Side-chain changes in a minibinder against the ascorbate-specific PTS system EIIA component

The binder covered a patch of the ascorbate-specific PTS system EIIA component where a largely hydrophobic helix face met a strand and several loops. The loops contributed isoleucines, histidines, a tyrosine and a scattering of serines and charged side chains.

Target sequence: MIDEFKELFTALGGNVGLVDKVKDWTEAVRISGELLLQHGCIEPSYIEKMISTCRELGPYIAISPGVAIPHARPEDGAKKVCLSILVVKEGVNFGSHNDPVYVLIAFSTPDKSSHIKVIQQLAKLMMKKGAEMVDRLKKVESEEDILKVLSDLVSK

Starting binder, 86 residues: MTLEEFKEEVAEEIKEYAEGLKDKDPKEAAKELLDFLYSLYVDKLIRGMGIVLNAKGNSEKKFDEFYEAFDEIIDEAEEEIEEEEQ

Folding the sequences together gives this model.
């Protein structure tokens, strides 16, 4: 069971964050990207590209109720296949029908193939447990609890 | 939008890009097309996931089918480029 998500958890590592609230969606995206930056996953330019693309194209990264997946292209400064998870307890609005967003899963990949298992495993988690994940994560009291909730979700 | 409608939009985007390459050397055109596909790949997979997550029905099976179709397009383009470089 847990081996079905091995690559997802490897890409995530300890890249988690928890905040009570943010000023707007740009602050949420920036914080989620800074988690990737701090762990050597991306260059600073990647964060700026995530924000500018979302500003230009609208809130396409808000992909399901309560969840956004900030991302940019490999050439925009991605160095490794990584995920980060930022929980915003009060939620943040992107201007999407999926608002409010409580969970941002920022994603980076340096090439076309390194991410395949990670994306497949993320999609599987989202399709089977996504609503439960959002409901439980928005209630956590610590970053450590984020990892515990995720581990518990994939164990069942 | 349905996942089938999204797949059709992605296929048309790829076709239009490829048609814009028709006057180039075939080997160079194939490489440019593959670079284009790589630049779109992750974004289209994530957006396809979102469409499936908002849809009713058997979401996992539909996403797997979408992924396999898109991955086959990439594999075929890579094979054609490798054959031309030999």

The binder's second helix made most of the starting contacts. Its Val42, Leu45, Ile46, Met49, Val52 and Leu53 formed a nonpolar ridge against target residues including Ile69, Phe107, Ile119, Ala123 and Met127. The third helix lay along the target's helix, while the first made no steady contact. All structures and outcomes here are predictions from a model, and none was checked by experiment. A script chose the changes and applied them to the current lead, initially the starting design.

Glu60→Asp, in the binder's third helix, was predicted to destabilize the complex. Glutamate had rested against target Met127, and the mutant could not be placed reliably. Aspartate keeps the charge but is one methylene shorter, so reach may have mattered. Glu60 was kept.

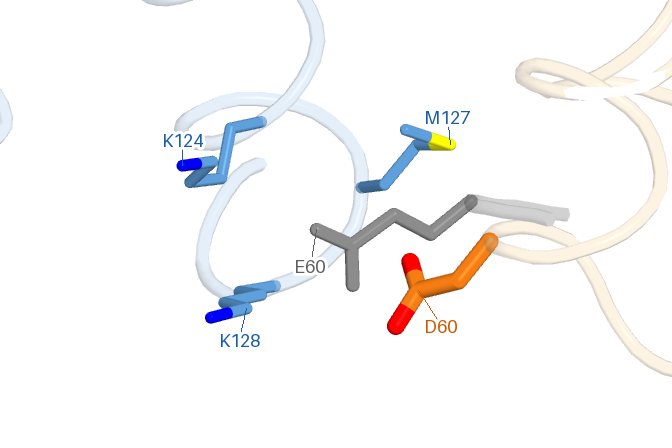
Glu60→Asp near target Lys124, Met127 and Lys128, with the old side chain in gray, the new one in orange and target residues in blue. These views use one predicted model apiece and draw its polar contacts as dashes; the text counts only contacts that most of the models share.

Ile46→Trp with Glu60→Lys was strongly disfavored by the calculation. Ile46, on the second helix, had fitted against target Ile69 and His71, and no dependable binding geometry emerged for the mutant. Tryptophan may have been too bulky, and lysine may have been repelled by target Lys124 and Lys128, but the two effects could not be separated.

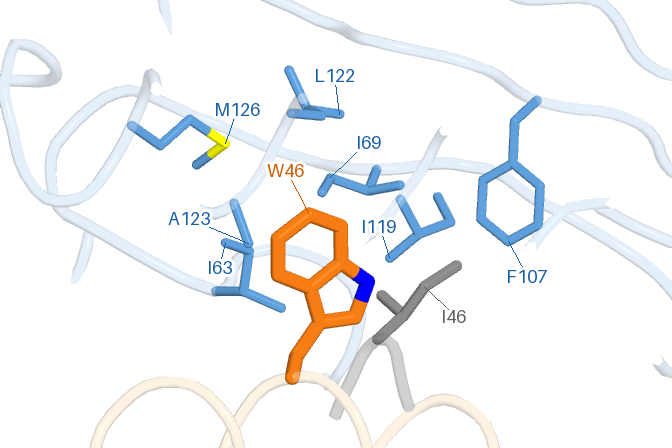
Ile46→Trp among target residues including Ile63, Ile69, Phe107 and Ile119.

The mutant carrying Gly50→Asp and Glu60→Arg was expected to be a much weaker binder. Gly50, on the second helix, had only grazed target Ile63, while Glu60 had met Met127. The mutant's placement was uncertain. A carboxylate beside a nonpolar residue, or a positive charge near the target's lysines, could each have been costly.

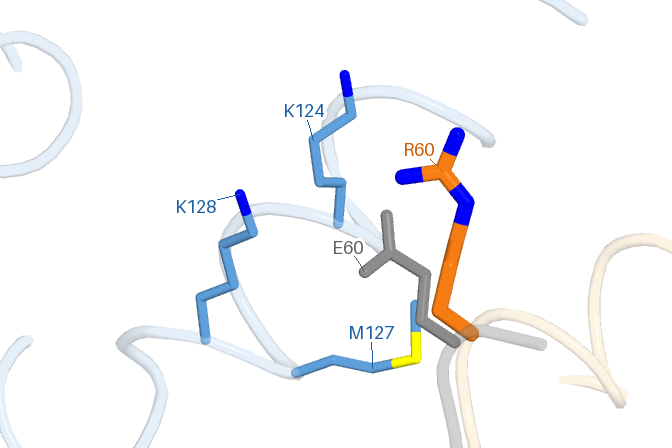
Glu60→Arg beside target Lys124, Met127 and Lys128.

Glu60→Gly was inferior by the score. It removed the side chain that had touched target Met127 and left the binding arrangement unresolved. Glycine, like aspartate, is a poorer helix former than glutamate, which may have contributed. The starting design remained the current lead.

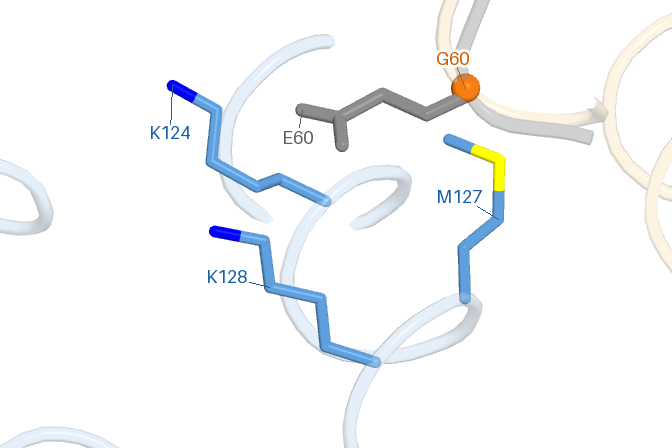
Glu60→Gly, shown with target Lys124, Met127 and Lys128.

The calculation disfavored Arg47→Phe, on the second helix. Arginine had lain against target Tyr60, whereas the mutant gave no trustworthy contacts to compare. A guanidinium group can pair with an aromatic ring through a cation–π interaction, which a neutral phenyl ring perhaps failed to replace.

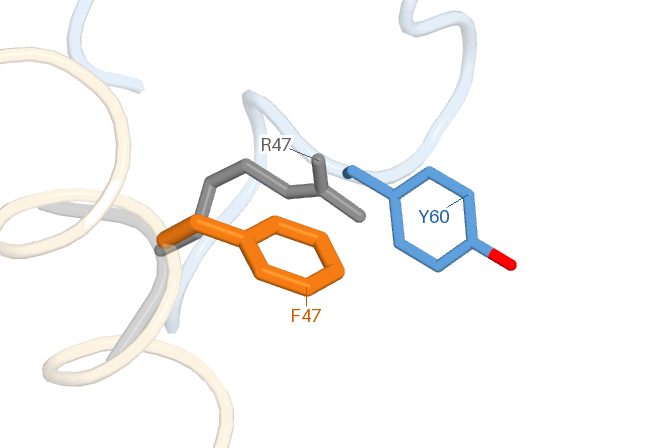
Arg47→Phe next to target Tyr60.

Val10→Ile, in the first helix, was predicted to stabilize the complex, and this mutant became the current lead. Neither side chain had a lasting contact with the target, so the interface did not explain the gain. The extra carbon may have improved packing within the binder.

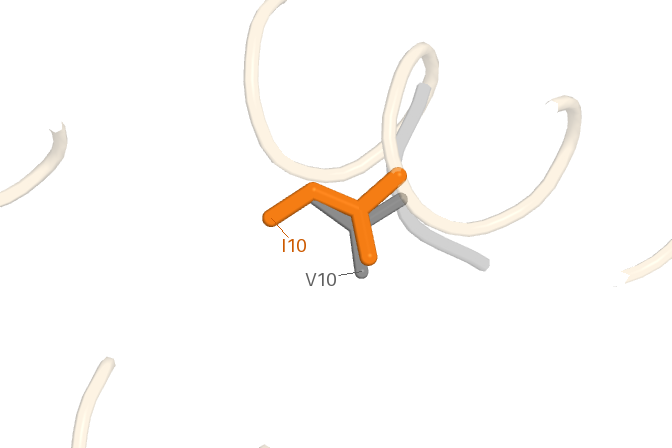
Val10→Ile, with no target residue near enough to draw.

Together, Arg47→Tyr and Leu53→Val were predicted to destabilize the complex severely. Arg47 had touched target Tyr60, and Leu53, late in the second helix, had nestled among target Ser64, Met126 and Met127. The model could not settle on a position for the mutant. Valine was plausibly too short for that site, although the loss of arginine could also have been responsible.

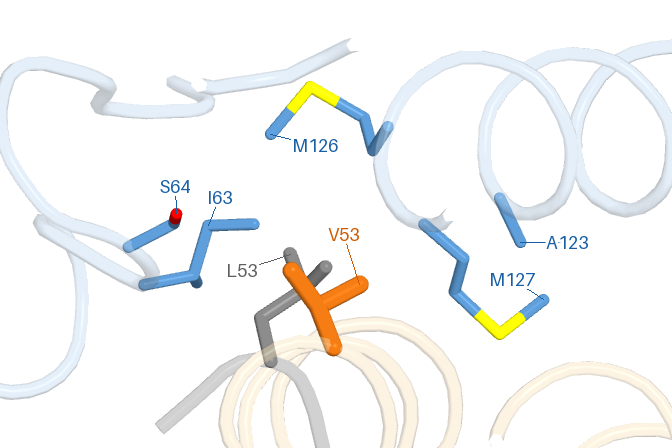
Leu53→Val amid target Ile63, Ser64, Ala123, Met126 and Met127.

Ala18→Leu with Arg47→Lys gave what was expected to be a weaker binder. Position 18, in the first helix, had no steady target contact either way, and lysine still met target Tyr60. Binder Asp43 gained a salt bridge to target Arg73 but lost its packing against His71. Binder Leu53 reached target Ile63, while Val42 left target Thr109. Lysine may have been a poor substitute for arginine's flat guanidinium, but its effect was not isolated. Both changes were dropped.

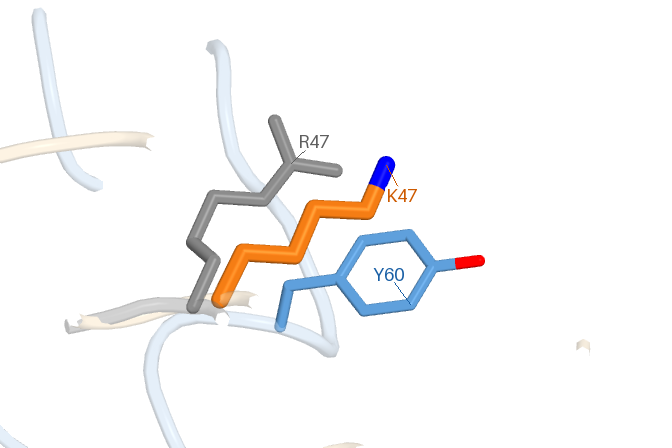
Arg47→Lys alongside target Tyr60.

Tyr41→Gln, on the second helix, was favored by the calculation and carried forward. Tyrosine had leaned on target His115, whereas glutamine formed a hydrogen bond to it. Binder Ser39 also gained a hydrogen bond to target Glu75. A flexible amide seemed to suit this polar loop better than a bulky ring.

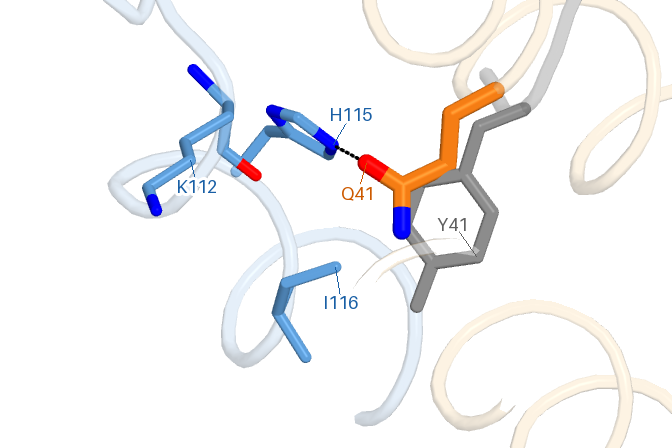
Tyr41→Gln near target Lys112, His115 and Ile116.

The pair Leu40→Ile and Asp71→Gln was superior by the score and joined the current lead. Position 40, on the second helix, held no steady target contact before or after. On the third helix, Gln71 brushed target Ile116, where aspartate had made no lasting contact. So light a touch explained little, and neither change could be credited alone.

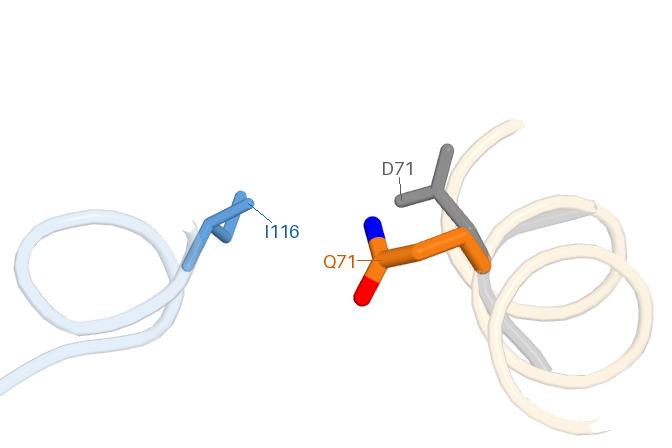
Asp71→Gln beside target Ile116.

Ser39→Ile with Ile46→Leu, both on the second helix, was far inferior by the score. Ile39 pressed against target Arg73 and Glu75, which serine had only skimmed. Leu46 kept target Ile69 and His71 but lost Ile119. Binder Val42, Asp43 and Arg47 lost their packing against target Thr109, His71 and Tyr60, respectively, although Glu60 gained a salt bridge to target Lys128. Nonpolar bulk beside charged residues, or altered branching at position 46, may have shifted the helix. The pair was discarded.

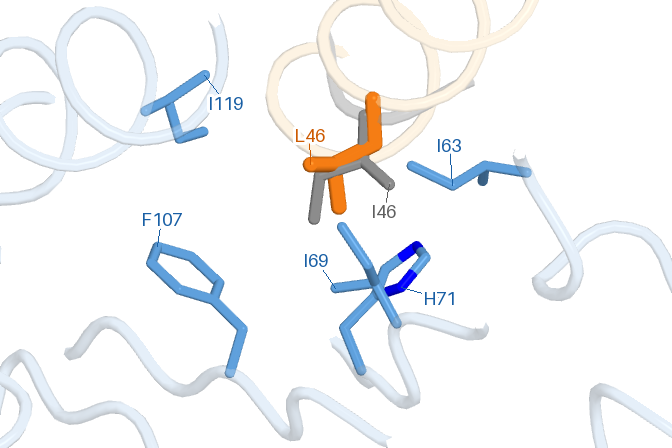
Ile46→Leu among target Ile63, Ile69, His71, Phe107 and Ile119.

With Gly57→Glu in a loop and Glu68→Asp in the third helix, the mutant was expected to be a stronger binder, and it became the current lead. Neither position steadily touched the target in either form, so any effect was presumably indirect. Binder Asp35 gained a salt bridge to target Lys112, and Tyr38 reached target Ser113. Gln41 moved its hydrogen bond from target His115 to the Ser113 backbone, while Val42 lost target Thr109 and His115.

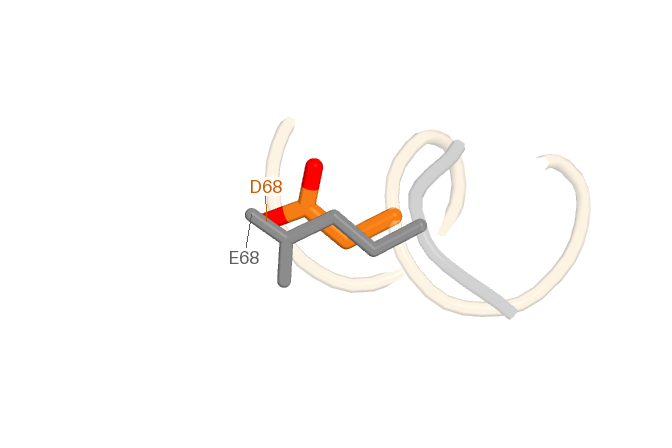
Glu68→Asp, with no target residue within drawing range.

Tyr38→Asp, on the second helix, was predicted to destabilize the complex. The ring had covered target Lys112 and Ser113, but aspartate met only Lys112. Binder Asp35 lost its salt bridge, and Gln41 lost target Ser113 and Ile116. New packing by binder Val42 and Ile46 apparently did not compensate. Tyrosine, which was kept, may have supported these neighboring contacts with its broad surface.

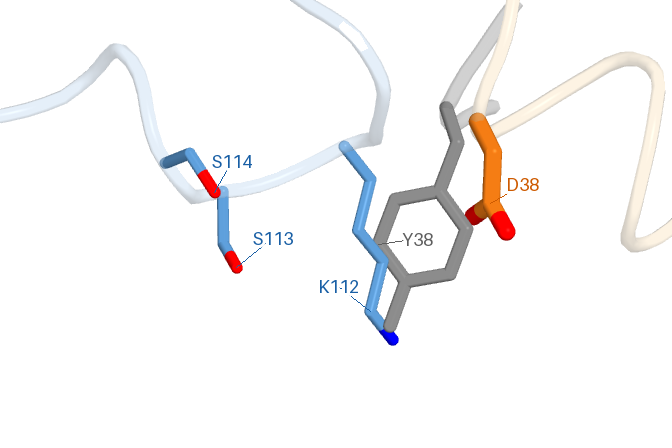
Tyr38→Asp by target Lys112, Ser113 and Ser114.

Glu32→Lys with Glu84→Leu left the predicted stability essentially unchanged. These positions, in the second and third helices, lacked steady target contacts before and after, consistent with the neutral result. The current lead stood.

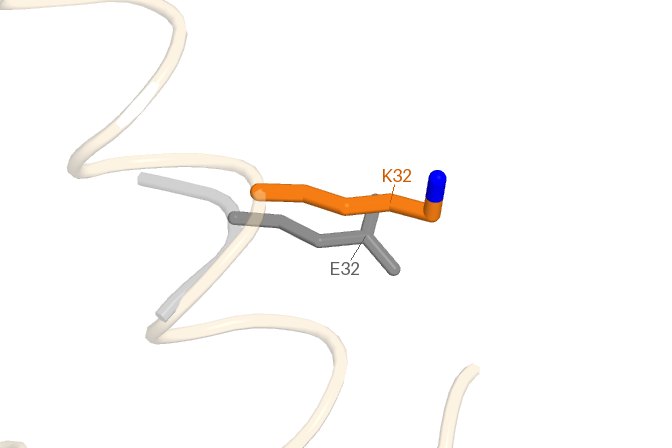
Glu32→Lys, with no target residue close enough to show.

Tyr67→Val, in the third helix, was about level with the current lead by the score and was not adopted. Tyrosine had hydrogen-bonded to the backbone of target Ile116 and lain against Gln120, while valine packed against both. Binder Asp35 lost its salt bridge, and Tyr38 and Gln41 lost target Ser113. Gln41 instead bonded to target His115 and the Lys112 backbone, and Val42 regained target Thr109. These exchanges may have roughly canceled.

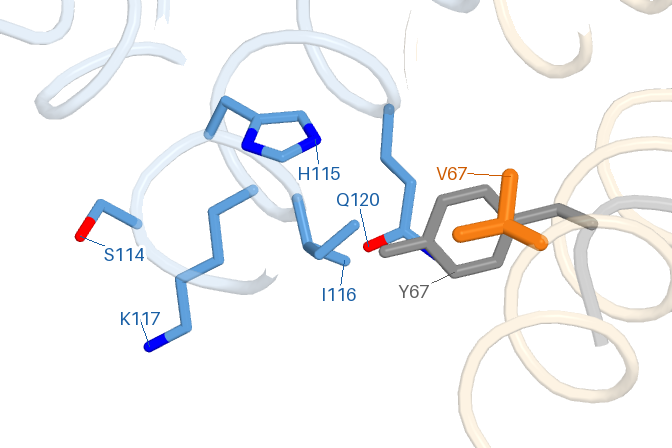
Tyr67→Val near target residues including Ile116, Lys117 and Gln120.

The best design overall carried Val10→Ile, Leu40→Ile, Tyr41→Gln, Gly57→Glu, Glu68→Asp and Asp71→Gln. It was expected to be a much stronger binder than the starting design, and its interface was modeled with confidence.

Final sequence: MTLEEFKEEIAEEIKEYAEGLKDKDPKEAAKELLDFLYSIQVDKLIRGMGIVLNAKENSEKKFDEFYDAFQEIIDEAEEEIEEEEQ

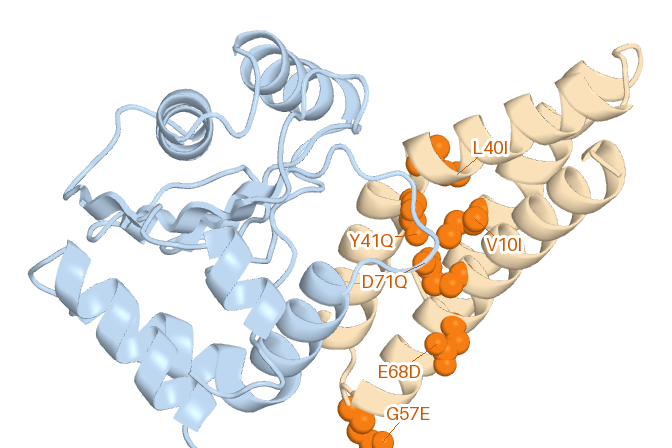
The whole final complex, with the target in pale blue, the binder in pale orange and side chains that differ from the start as orange spheres.

For this target, the predictions favored a nonpolar helical ridge of binder Val42, Leu45, Ile46, Met49, Val52 and Leu53, supported by Phe63, over the patch around target Ile69, Phe107, Ile119, Ala123 and Met127. Beside it, binder Asp43 hydrogen-bonded to target His71, Asn54 bonded to target His97 and the Ile63 backbone, and Arg47 lay against target Tyr60. Glutamate was preferred at binder position 60, where it ended up against target Lys124.

Along the target loop from Lys112 to Ser114, the favored binder offered acids at positions 35 and 75, an aromatic ring at 38 and amides at 41 and 71. Position 67 accepted tyrosine or valine, and isoleucine was preferred to valine at position 10, away from the interface.

Single changes argued against shortening Glu60, placing phenylalanine at 47 or trading Tyr38 for aspartate. With less certainty, because they came in pairs, the predictions also disfavored tryptophan or leucine at 46, lysine or tyrosine at 47, isoleucine at 39, aspartate at 50, valine at 53 and a positive charge at 60.